# Refining a minibinder against a DUF306 domain-containing protein

The target is a DUF306 domain-containing protein from Chryseobacterium.

Target sequence: MKQKYFLFLFCSLITVSCMADKEDLIGRYSYHSNQLTDSLILKDDLYIHKIFNKDSLMYEGSGNWNLHANRITLMGFYNNENDPMEEPLSNEAAEKFLMRASCPVYKQGKEITIEINADEGIEYKKEAEKE

Starting binder sequence: SSELARKLDIIFDEAEKLGVDEKLVEAVGPGENAREVVKEFLKDELVRADVEYMYGVYLQYKDEPGGEEILRQHLRRFFRYLLDLVRERQRRRQ

Co-folded model of the target and the binder:
């Protein structure tokens, strides 16, 4: 009797990481570090990437993306892993650092996360959808 | 193919020179060769595309003034991806 309730309670506490599809990923994502806001907007086949220092737009780019086996691939993605972006790069300078970024995607119910750098705790979290 | 394996070896040589391979080698562990483990991933079309892309970046910047920093940044991202694959591989083997 108690083992049955324990198994039921245990199963209810198990976190299930579901397979995401492309429609699940469409939306707005953000990452915050110090004064920077890193915003990623996923549309059908296009993403928009913006980095703000407070309210000032420091970088804006776009590219194609695709999803395969719970990994997102972002084409032409600007990612400077030396330091958090403390000073703006010109669009011309940023062009030399555009990458093919392949990142794991985790889905738990409606919570979706794109893990840019697990070791540094850098991840995009999907924002709650609005009308 | 043997051509992609050669390109991957060149990429690995550059990564070792620039000090961006350390976490990957650590994750693979002392019982296996990191380059041979990564070559297992060449069966994946996306990995093959990433190797071709990274090799193109290497060719573009290897002889450029200031090219080391550009290469270091690209290699860090590429090795981050490889590290994810290695960590997943090691979990499956437990």
């Amino acid at each position: 009797m108690k083992q049955k309730y324990f198994l039921f309670l245990f199963c209810s506490l198990i976190t299930v990481s579901c397979m995401a599809d492309k429609e699940d990923l469409i939306g707005r994502y953000s990452y915050h570090s110090n004064q920077l806001t890193d915003s990623l907007i996923l549309k059908d086949d296009l993403y928009i990437h913006k980095i703000f220092n407070k309210d000032s737009l420091m970088y804006e780019g776009s590219g194609n993306w695709n999803l395969h086996a719970n990994r997102i691939t972002l084409m032409g993605f600007y990612n400077n892993e030396n330091d958090p972006m403390e000073e703006p790069l010109s669009n011309e300078a940023a062009e030399k650092f555009l990458m093919r970024a392949s990142c794991p995607v985790y889905k738990q119910g409606k919570e979706i996360t794109i893990e840019i750098n697990a070791d540094e705790g850098i991840e995009y979290k999907k924002e709650a959808e609005k009308e | 193919s043997s051509e992609l394996a050669r390109k991957l070896d060149i990429i690995f040589d550059e990564a070792e020179k620039l000090g961006v391979d350390e976490k990957l080698v650590e994750a693979v562990g002392p019982g296996e060769n990191a380059r041979e483990v990564v070559k297992e991933f060449l069966k994946d079309e996306l990995v093959r595309a990433d190797v071709e892309y990274m090799y193109g970046v290497y060719l573009q910047y290897k002889d450029e003034p200031g090219g080391e920093e550009i290469l270091r940044q690209h290699l860090r991202r590429f090795f981050r991806y490889l590290l994810d694959l290695v960590r997943e591989r090691q979990r499956r083997r437990q």

Structures and outcomes alike are computed, not measured: each candidate is judged on a predicted model of the complex and the score of its interface.

## 1. H74R

H74 lies on helix 5 of the binder. Its side chain hydrogen-bonds to the backbone of the target's K96 and rests against F97 and M99. The edit puts a longer, fully charged arginine there.

By the score, this candidate is far inferior to the starting design, which stays the parent sequence. The model finds no dependable placement for the complex, so no new contacts can be read. A likely reason is that a bulky positive charge fits poorly beside K96, which is also positive.

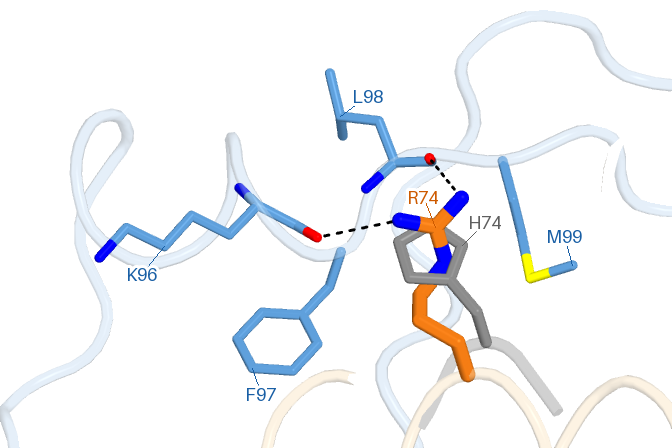
Close-up of H74R, with the old side chain in gray, the new one in orange and target residues K96, F97, L98 and M99 in blue. Here and below, any dashes link polar atoms that lie close in one sampled model; the text goes by what most predictions agree on, which may be fewer bonds.

## 2. D50Q

D50, on helix 4, forms a salt bridge with the target's R100. Glutamine is similar in character but has no charge, so the edit gives up that ionic pairing while keeping a polar side chain.

The candidate scores above the starting design and becomes the parent sequence. Q50 now hydrogen-bonds to the backbone of R100 and lies against the same residue. The new hydrogen bond may make up for the lost charge pair, though the contacts alone don't show why the exchange is a predicted gain.

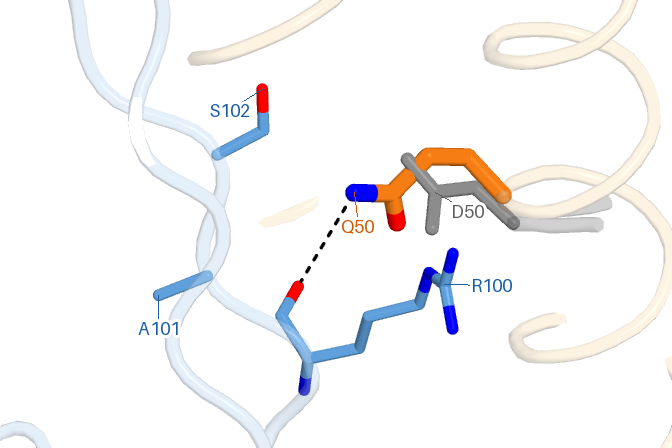
Close-up of D50Q with target residues R100, A101 and S102.

## 3. R80F

R80 sits on helix 5, where it hydrogen-bonds to the target's N117, packs against it, and pairs its charge with D119. Phenylalanine offers a large aromatic ring and no polar group.

The result is a predicted loss, and the parent sequence is unchanged. F80 still leans on N117, and the binder's R77 picks up contact with I116, but both polar links from position 80 are gone. An apolar ring is probably a poor match for polar N117 and charged D119.

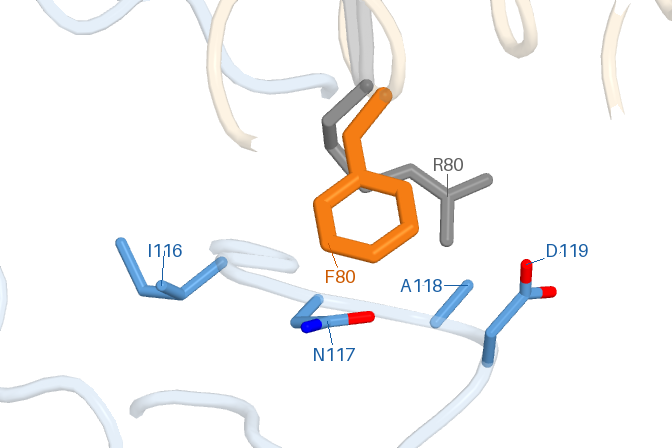
Close-up of R80F with target residues I116, N117, A118 and D119.

## 4. I70T and Y81W

Both edits fall on helix 5. I70 packs against the target's K96 and F97, and threonine is smaller and more polar. Y81 lies against R71 and S102, and tryptophan is a larger aromatic.

Together they leave the candidate far below the parent sequence, which is kept. The modelled complex has no trustworthy arrangement, so neither edit can be blamed on its own. One possible factor is that threonine offers less greasy surface to F97.

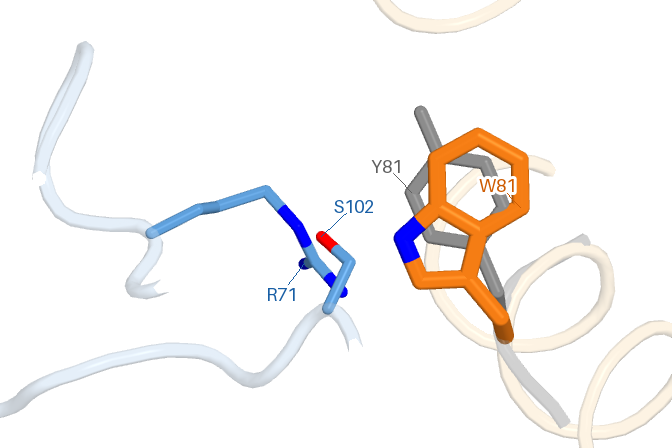
Close-up of Y81W, laid onto the earlier design's pose, with target residues R71 and S102.

## 5. Y53F and Q73Y

Y53, on helix 4, hydrogen-bonds to the backbone of the target's L98 and packs on M99 and R100. Phenylalanine keeps the ring but drops the hydroxyl. On helix 5, Q73 touches only F97, and tyrosine brings an aromatic ring with a hydroxyl.

This pair is superior by the score and is carried forward as the new parent sequence. F53 keeps M99 and R100. Y73 reaches Y78, N79, E87 and F97, with hydrogen bonds to the backbone of N79 and F97. Nearby, the binder's R80 trades its links to N117 and D119 for a salt bridge with E81. The wider contact at position 73 is a plausible source of the gain, but the two edits are not separated here.

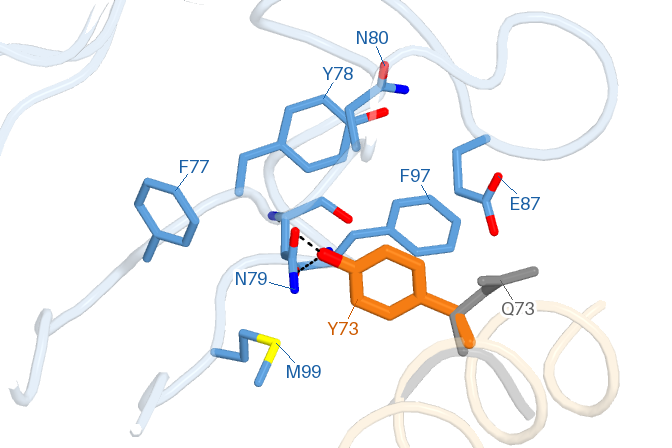
Close-up of Q73Y with target residues F77, Y78, N79, N80, E87, F97 and M99.

## 6. Y73L

This edit tests position 73 alone. Y73 now packs on the target's Y78, N79, E87 and F97 and hydrogen-bonds to the backbone of N79 and F97. Leucine is hydrophobic too, but it has neither ring nor hydroxyl.

A large predicted loss follows, and the parent sequence stands. L73 keeps only F97. Hydrophobicity by itself seems not to be enough here: the tyrosine probably matters for its broad ring and its polar end together.

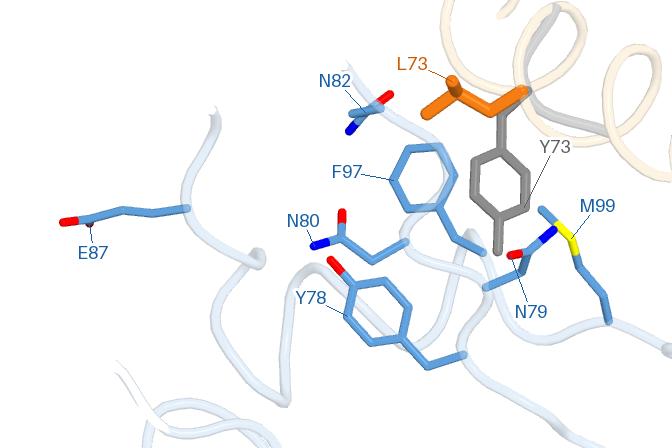
Close-up of Y73L with target residues Y78, N79, N80, N82, E87, F97 and M99.

## 7. Y73H, R77F and R80F

Three helix 5 residues change. Y73 has the contacts just described. R77 hydrogen-bonds to the backbone of the target's N79, packs on N79 and M99, and forms salt bridges with E81 and E87. R80 pairs with E81 and packs on N117.

The candidate scores below the parent sequence, which is retained. H73 shifts to D83 while holding F97, F77 covers N79, E81 and M99, and F80 touches N117, A118 and D119. The binder's R76 gains a salt bridge with E81. Replacing two arginines with apolar rings beside acidic residues may cost more than the added packing returns, though the three effects can't be told apart.

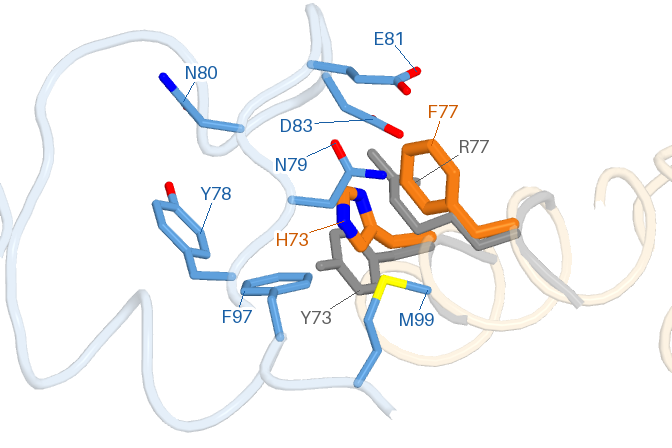
Close-up of Y73H and R77F with target residues Y78, N79, N80, E81, D83, F97 and M99.

## 8. Y61F, I70R and H74N

Y61, on helix 4, packs on the target's K96, and the edit removes its hydroxyl. On helix 5, I70 rests on K96 and F97 and becomes a charged arginine, while H74, which bonds to the backbone of K96 and packs on F97 and M99, becomes a smaller asparagine.

By the score this is far inferior, and the parent sequence remains. No reliable pose emerges. Placing a positive charge at position 70, next to K96, is a reasonable suspect, but the trial doesn't isolate it.

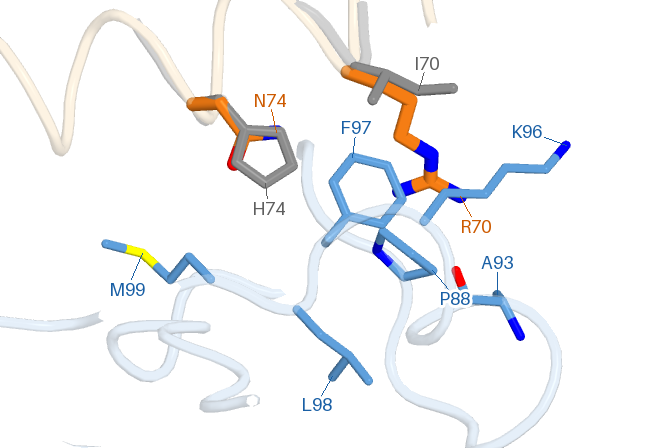
Close-up of H74N and I70R, laid onto the earlier design's pose, with target residues P88, A93, K96, F97, L98 and M99.

## 9. L46N

L46, on helix 4, packs on the target's H68. Asparagine is of similar size but polar.

The score hardly moves, so the parent sequence is kept. N46 makes only faint contact with H68 and R100. Since weakening this contact changes so little, the leucine probably contributes little to the predicted binding.

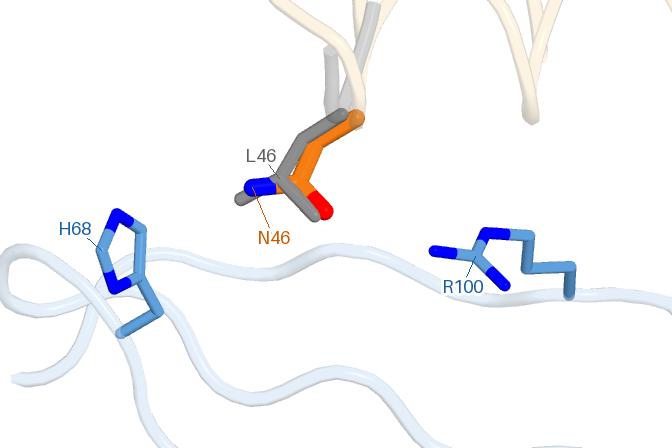
Close-up of L46N with target residues H68 and R100.

## 10. G31D, F53E and Y73R

G31 is in a loop with no steady contact to the target. F53 packs on the target's M99 and R100, and glutamate swaps its ring for a negative charge. Y73, with its broad packing and two backbone hydrogen bonds, becomes arginine.

The outcome is a predicted loss, and the parent sequence is not replaced. E53 does gain a salt bridge and a backbone hydrogen bond with R100, and R73 pairs with E86 while keeping F97. D31 still touches nothing steadily, and the binder's R77 exchanges M99 for E81. New charge pairs evidently don't rescue this combination, perhaps because two aromatic rings are lost.

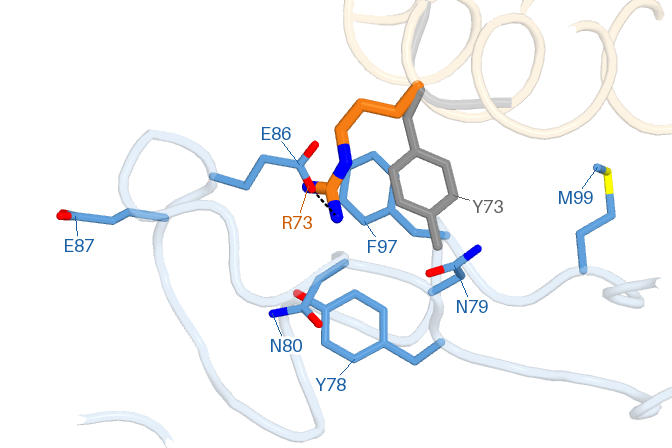
Close-up of Y73R with target residues Y78, N79, N80, E86, E87, F97 and M99.

## 11. Y61F, R77N and R80N

Y61 packs on the target's K96. R77 has salt bridges with E81 and E87, a hydrogen bond to the backbone of N79, and packing on N79 and M99. R80 pairs with E81 and packs on N117. The edits remove one hydroxyl and two positive charges.

The candidate is superior by the score and becomes the parent sequence. F61 stays on K96, N77 hydrogen-bonds to N79 and packs on M99, and N80 only grazes N117. Y73 lets go of Y78. The contacts thin out rather than grow, so they don't explain the gain, nor do they show which edit supplies it.

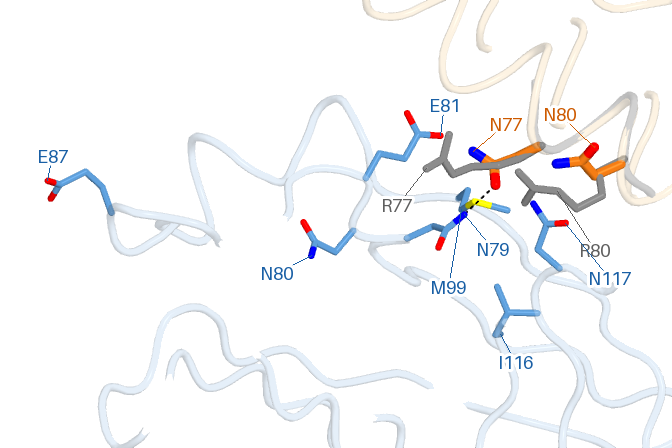
Close-up of R77N and R80N with target residues N79, N80, E81, E87, M99, I116 and N117.

## 12. Y81N, D84I and R87A

All three lie toward the end of helix 5. Y81 packs on the target's R71 and S102. D84 forms a salt bridge with R71, although it also sits near the like-charged E115. R87 forms a salt bridge with D119.

This candidate falls far below the parent sequence, which is unchanged. N81 barely meets R100 and S102, I84 packs on P104 and A118, and A87 has no steady contact. New contacts with N82 from the binder's Y73 and N77 don't compensate. Losing two salt bridges and an aromatic contact together is the likely cost, with the shares unknown.

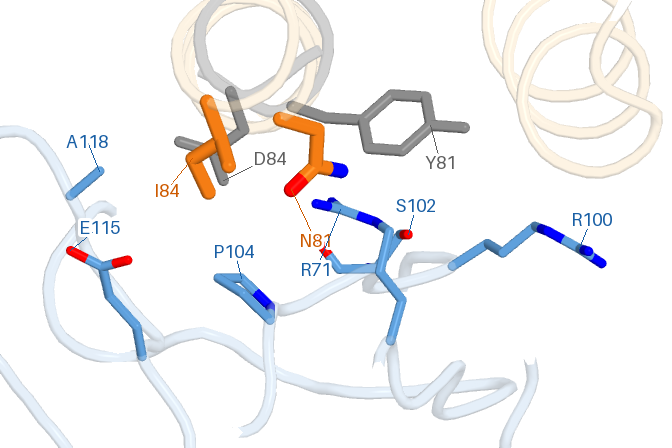
Close-up of D84I and Y81N with target residues R71, R100, S102, P104, E115 and A118.

## 13. N80D

N80 lightly touches the target's N117. Aspartate has nearly the same size but carries a negative charge.

Here the score drops, and the parent sequence holds. D80 does form a hydrogen bond with N82. The added negative charge may be unwelcome in a region that includes the target's acidic E81 and D119.

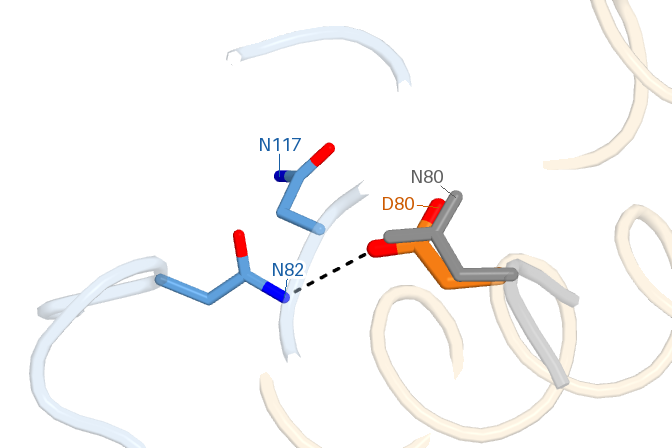
Close-up of N80D with target residues N82 and N117.

## 14. Y81F

Y81 packs on the target's R71 and S102. Phenylalanine retains the ring and removes only the hydroxyl.

The two sequences are level by the score, and the parent sequence is kept. F81 holds both contacts. Elsewhere, the binder's Q50 gains a hydrogen bond to R100 and L46 loses its packing on H68. The ring, rather than the hydroxyl, is probably what counts at this position.

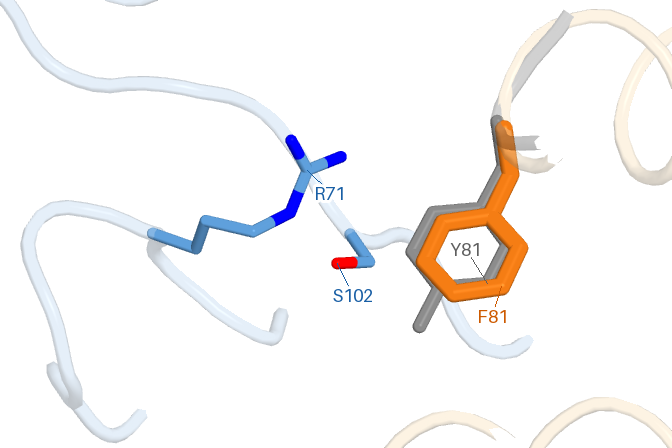
Close-up of Y81F with target residues R71 and S102.

## 15. Q50R and Y73N

Q50 hydrogen-bonds to the backbone of the target's R100 and packs on that residue. Y73 packs on N79, E81, F97 and M99 and bonds to the backbone of N79 and F97. The edits bring a positive charge to helix 4 and a small polar side chain to helix 5.

Together they produce a large predicted loss, leaving the parent sequence in place. The model offers no pose worth reading. Arginine facing R100 would set like charges together, and asparagine lacks tyrosine's ring; either could contribute.

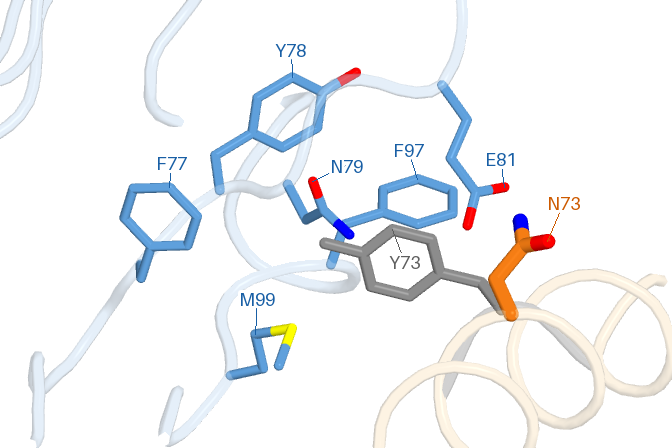
Close-up of Y73N, laid onto the earlier design's pose, with target residues F77, Y78, N79, E81, F97 and M99.

## 16. A49L, I70M and H74N

A49, on helix 4, just brushes the target's R100, and leucine is bulkier. I70 packs on K96 and F97, and methionine is more flexible. H74 bonds to the backbone of K96 and packs on F97 and M99, and asparagine is smaller.

The candidate is far inferior by the score, and the parent sequence stays. Again the predicted complex is too uncertain to give contacts. Losing the histidine ring beside F97 and M99 may contribute, but the edits can't be separated.

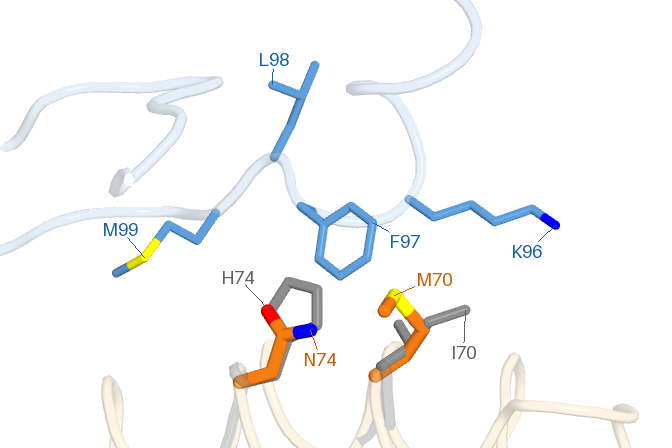
Close-up of I70M and H74N, laid onto the earlier design's pose, with target residues K96, F97, L98 and M99.

## 17. F53Y, R76K and D84E

F53 packs on the target's M99 and R100, and the edit restores a hydroxyl. R76 forms a salt bridge with E81, and lysine keeps the charge. D84 pairs with R71 near E115, and glutamate is one carbon longer.

The score falls far below that of the parent sequence, which is retained. Y53 keeps its packing, K76 only skims N82, and E84 keeps R71 while adding P104. The binder's Q50 also gains contacts with R100 and S102. The lost salt bridge to E81 may matter, but the cause is not isolated.

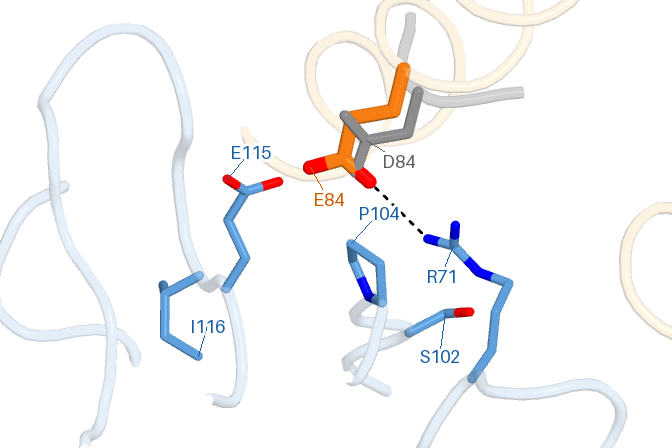
Close-up of D84E with target residues R71, S102, P104, E115 and I116.

## 18. D84E

Now the helix 5 edit at D84 stands alone. The aspartate's salt bridge with the target's R71 and its closeness to E115 are the starting point, and the charge is unchanged.

It is a predicted loss, so the parent sequence remains. E84 still pairs with R71 and still sits near E115. The listed contacts don't explain the drop; the extra length is the only chemical difference.

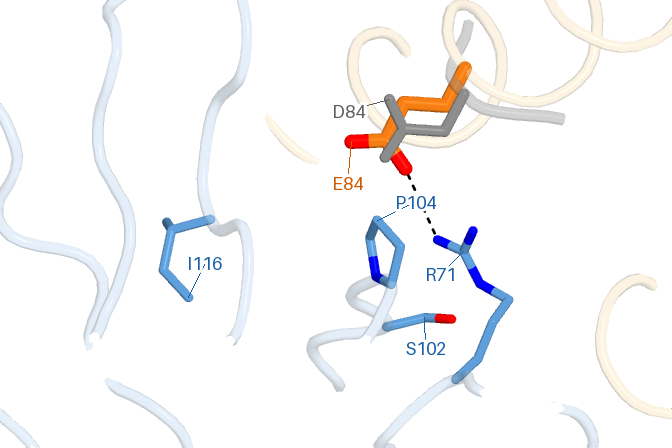
Close-up of D84E with target residues R71, S102, P104 and I116.

## 19. Q50R

This edit takes Q50 by itself. The glutamine bonds to the backbone of the target's R100 and packs on it, while arginine brings a positive charge.

The candidate is far inferior by the score, and the parent sequence is kept. No dependable pose is found. Repulsion between R50 and R100 is the likeliest simple reason.

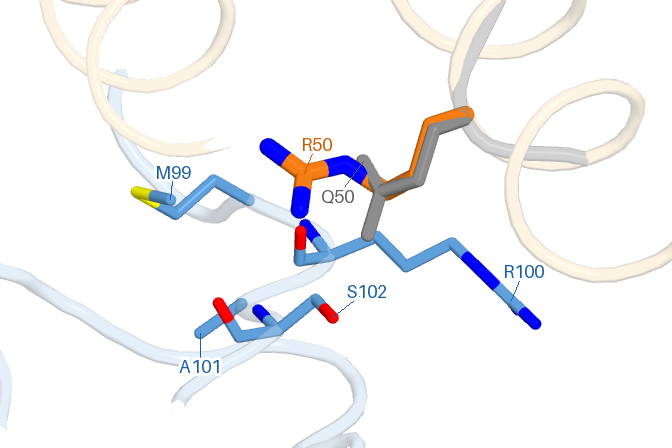
Close-up of Q50R, laid onto the earlier design's pose, with target residues M99, R100, A101 and S102.

## The best design overall

The best candidate is the one from trial 11. It carries D50Q, Y53F, Y61F, Q73Y, R77N and R80N, and its score is far above that of the starting design.

Final binder sequence: SSELARKLDIIFDEAEKLGVDEKLVEAVGPGENAREVVKEFLKDELVRAQVEFMYGVYLQFKDEPGGEEILRYHLRNFFNYLLDLVRERQRRRQ

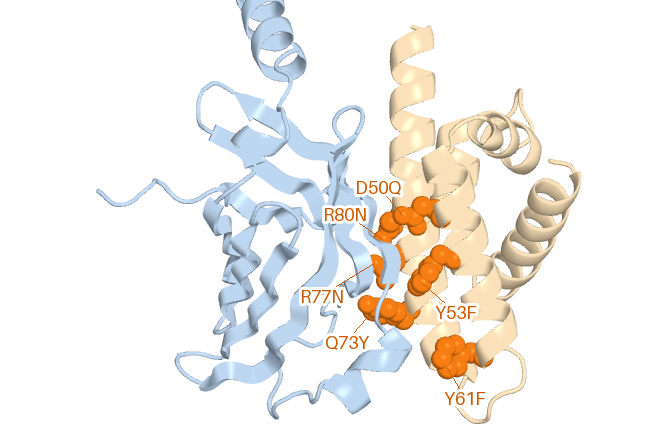
The whole final complex, with the target in pale blue, the binder in pale orange and the side chains that differ from the start as orange spheres.

## What this target wants from a binder

The predictions favor a binder whose helices 4 and 5 cover the target's F97, M99 and R100. Position 73 calls for tyrosine: leucine alone is a large predicted loss, and histidine, arginine and asparagine appear only in losing combinations. Position 74 favors histidine, since arginine alone fares far worse. Isoleucine at 70 looks suited to K96 and F97, but its replacements were never tested alone.

Near R100, position 50 favors a neutral polar side chain. Glutamine scores above aspartate, and arginine is strongly disfavored. An aromatic ring at 53 is consistent with the results, though no trial isolates it. At 81, tyrosine and phenylalanine score alike.

Toward the end of helix 5, aspartate at 84 is preferred to the longer glutamate. The salt bridges of R76 with E81 and R87 with D119 look worth keeping, although each was disturbed only alongside other edits. Position 80 accepts asparagine but not aspartate, while position 46 tolerates change.

The predictions advise against placing arginine beside K96 or R100, removing the ring at 73, or assuming that more contacts mean a better score. The gain from Y61F, R77N and R80N came with fewer contacts, and its source remains open.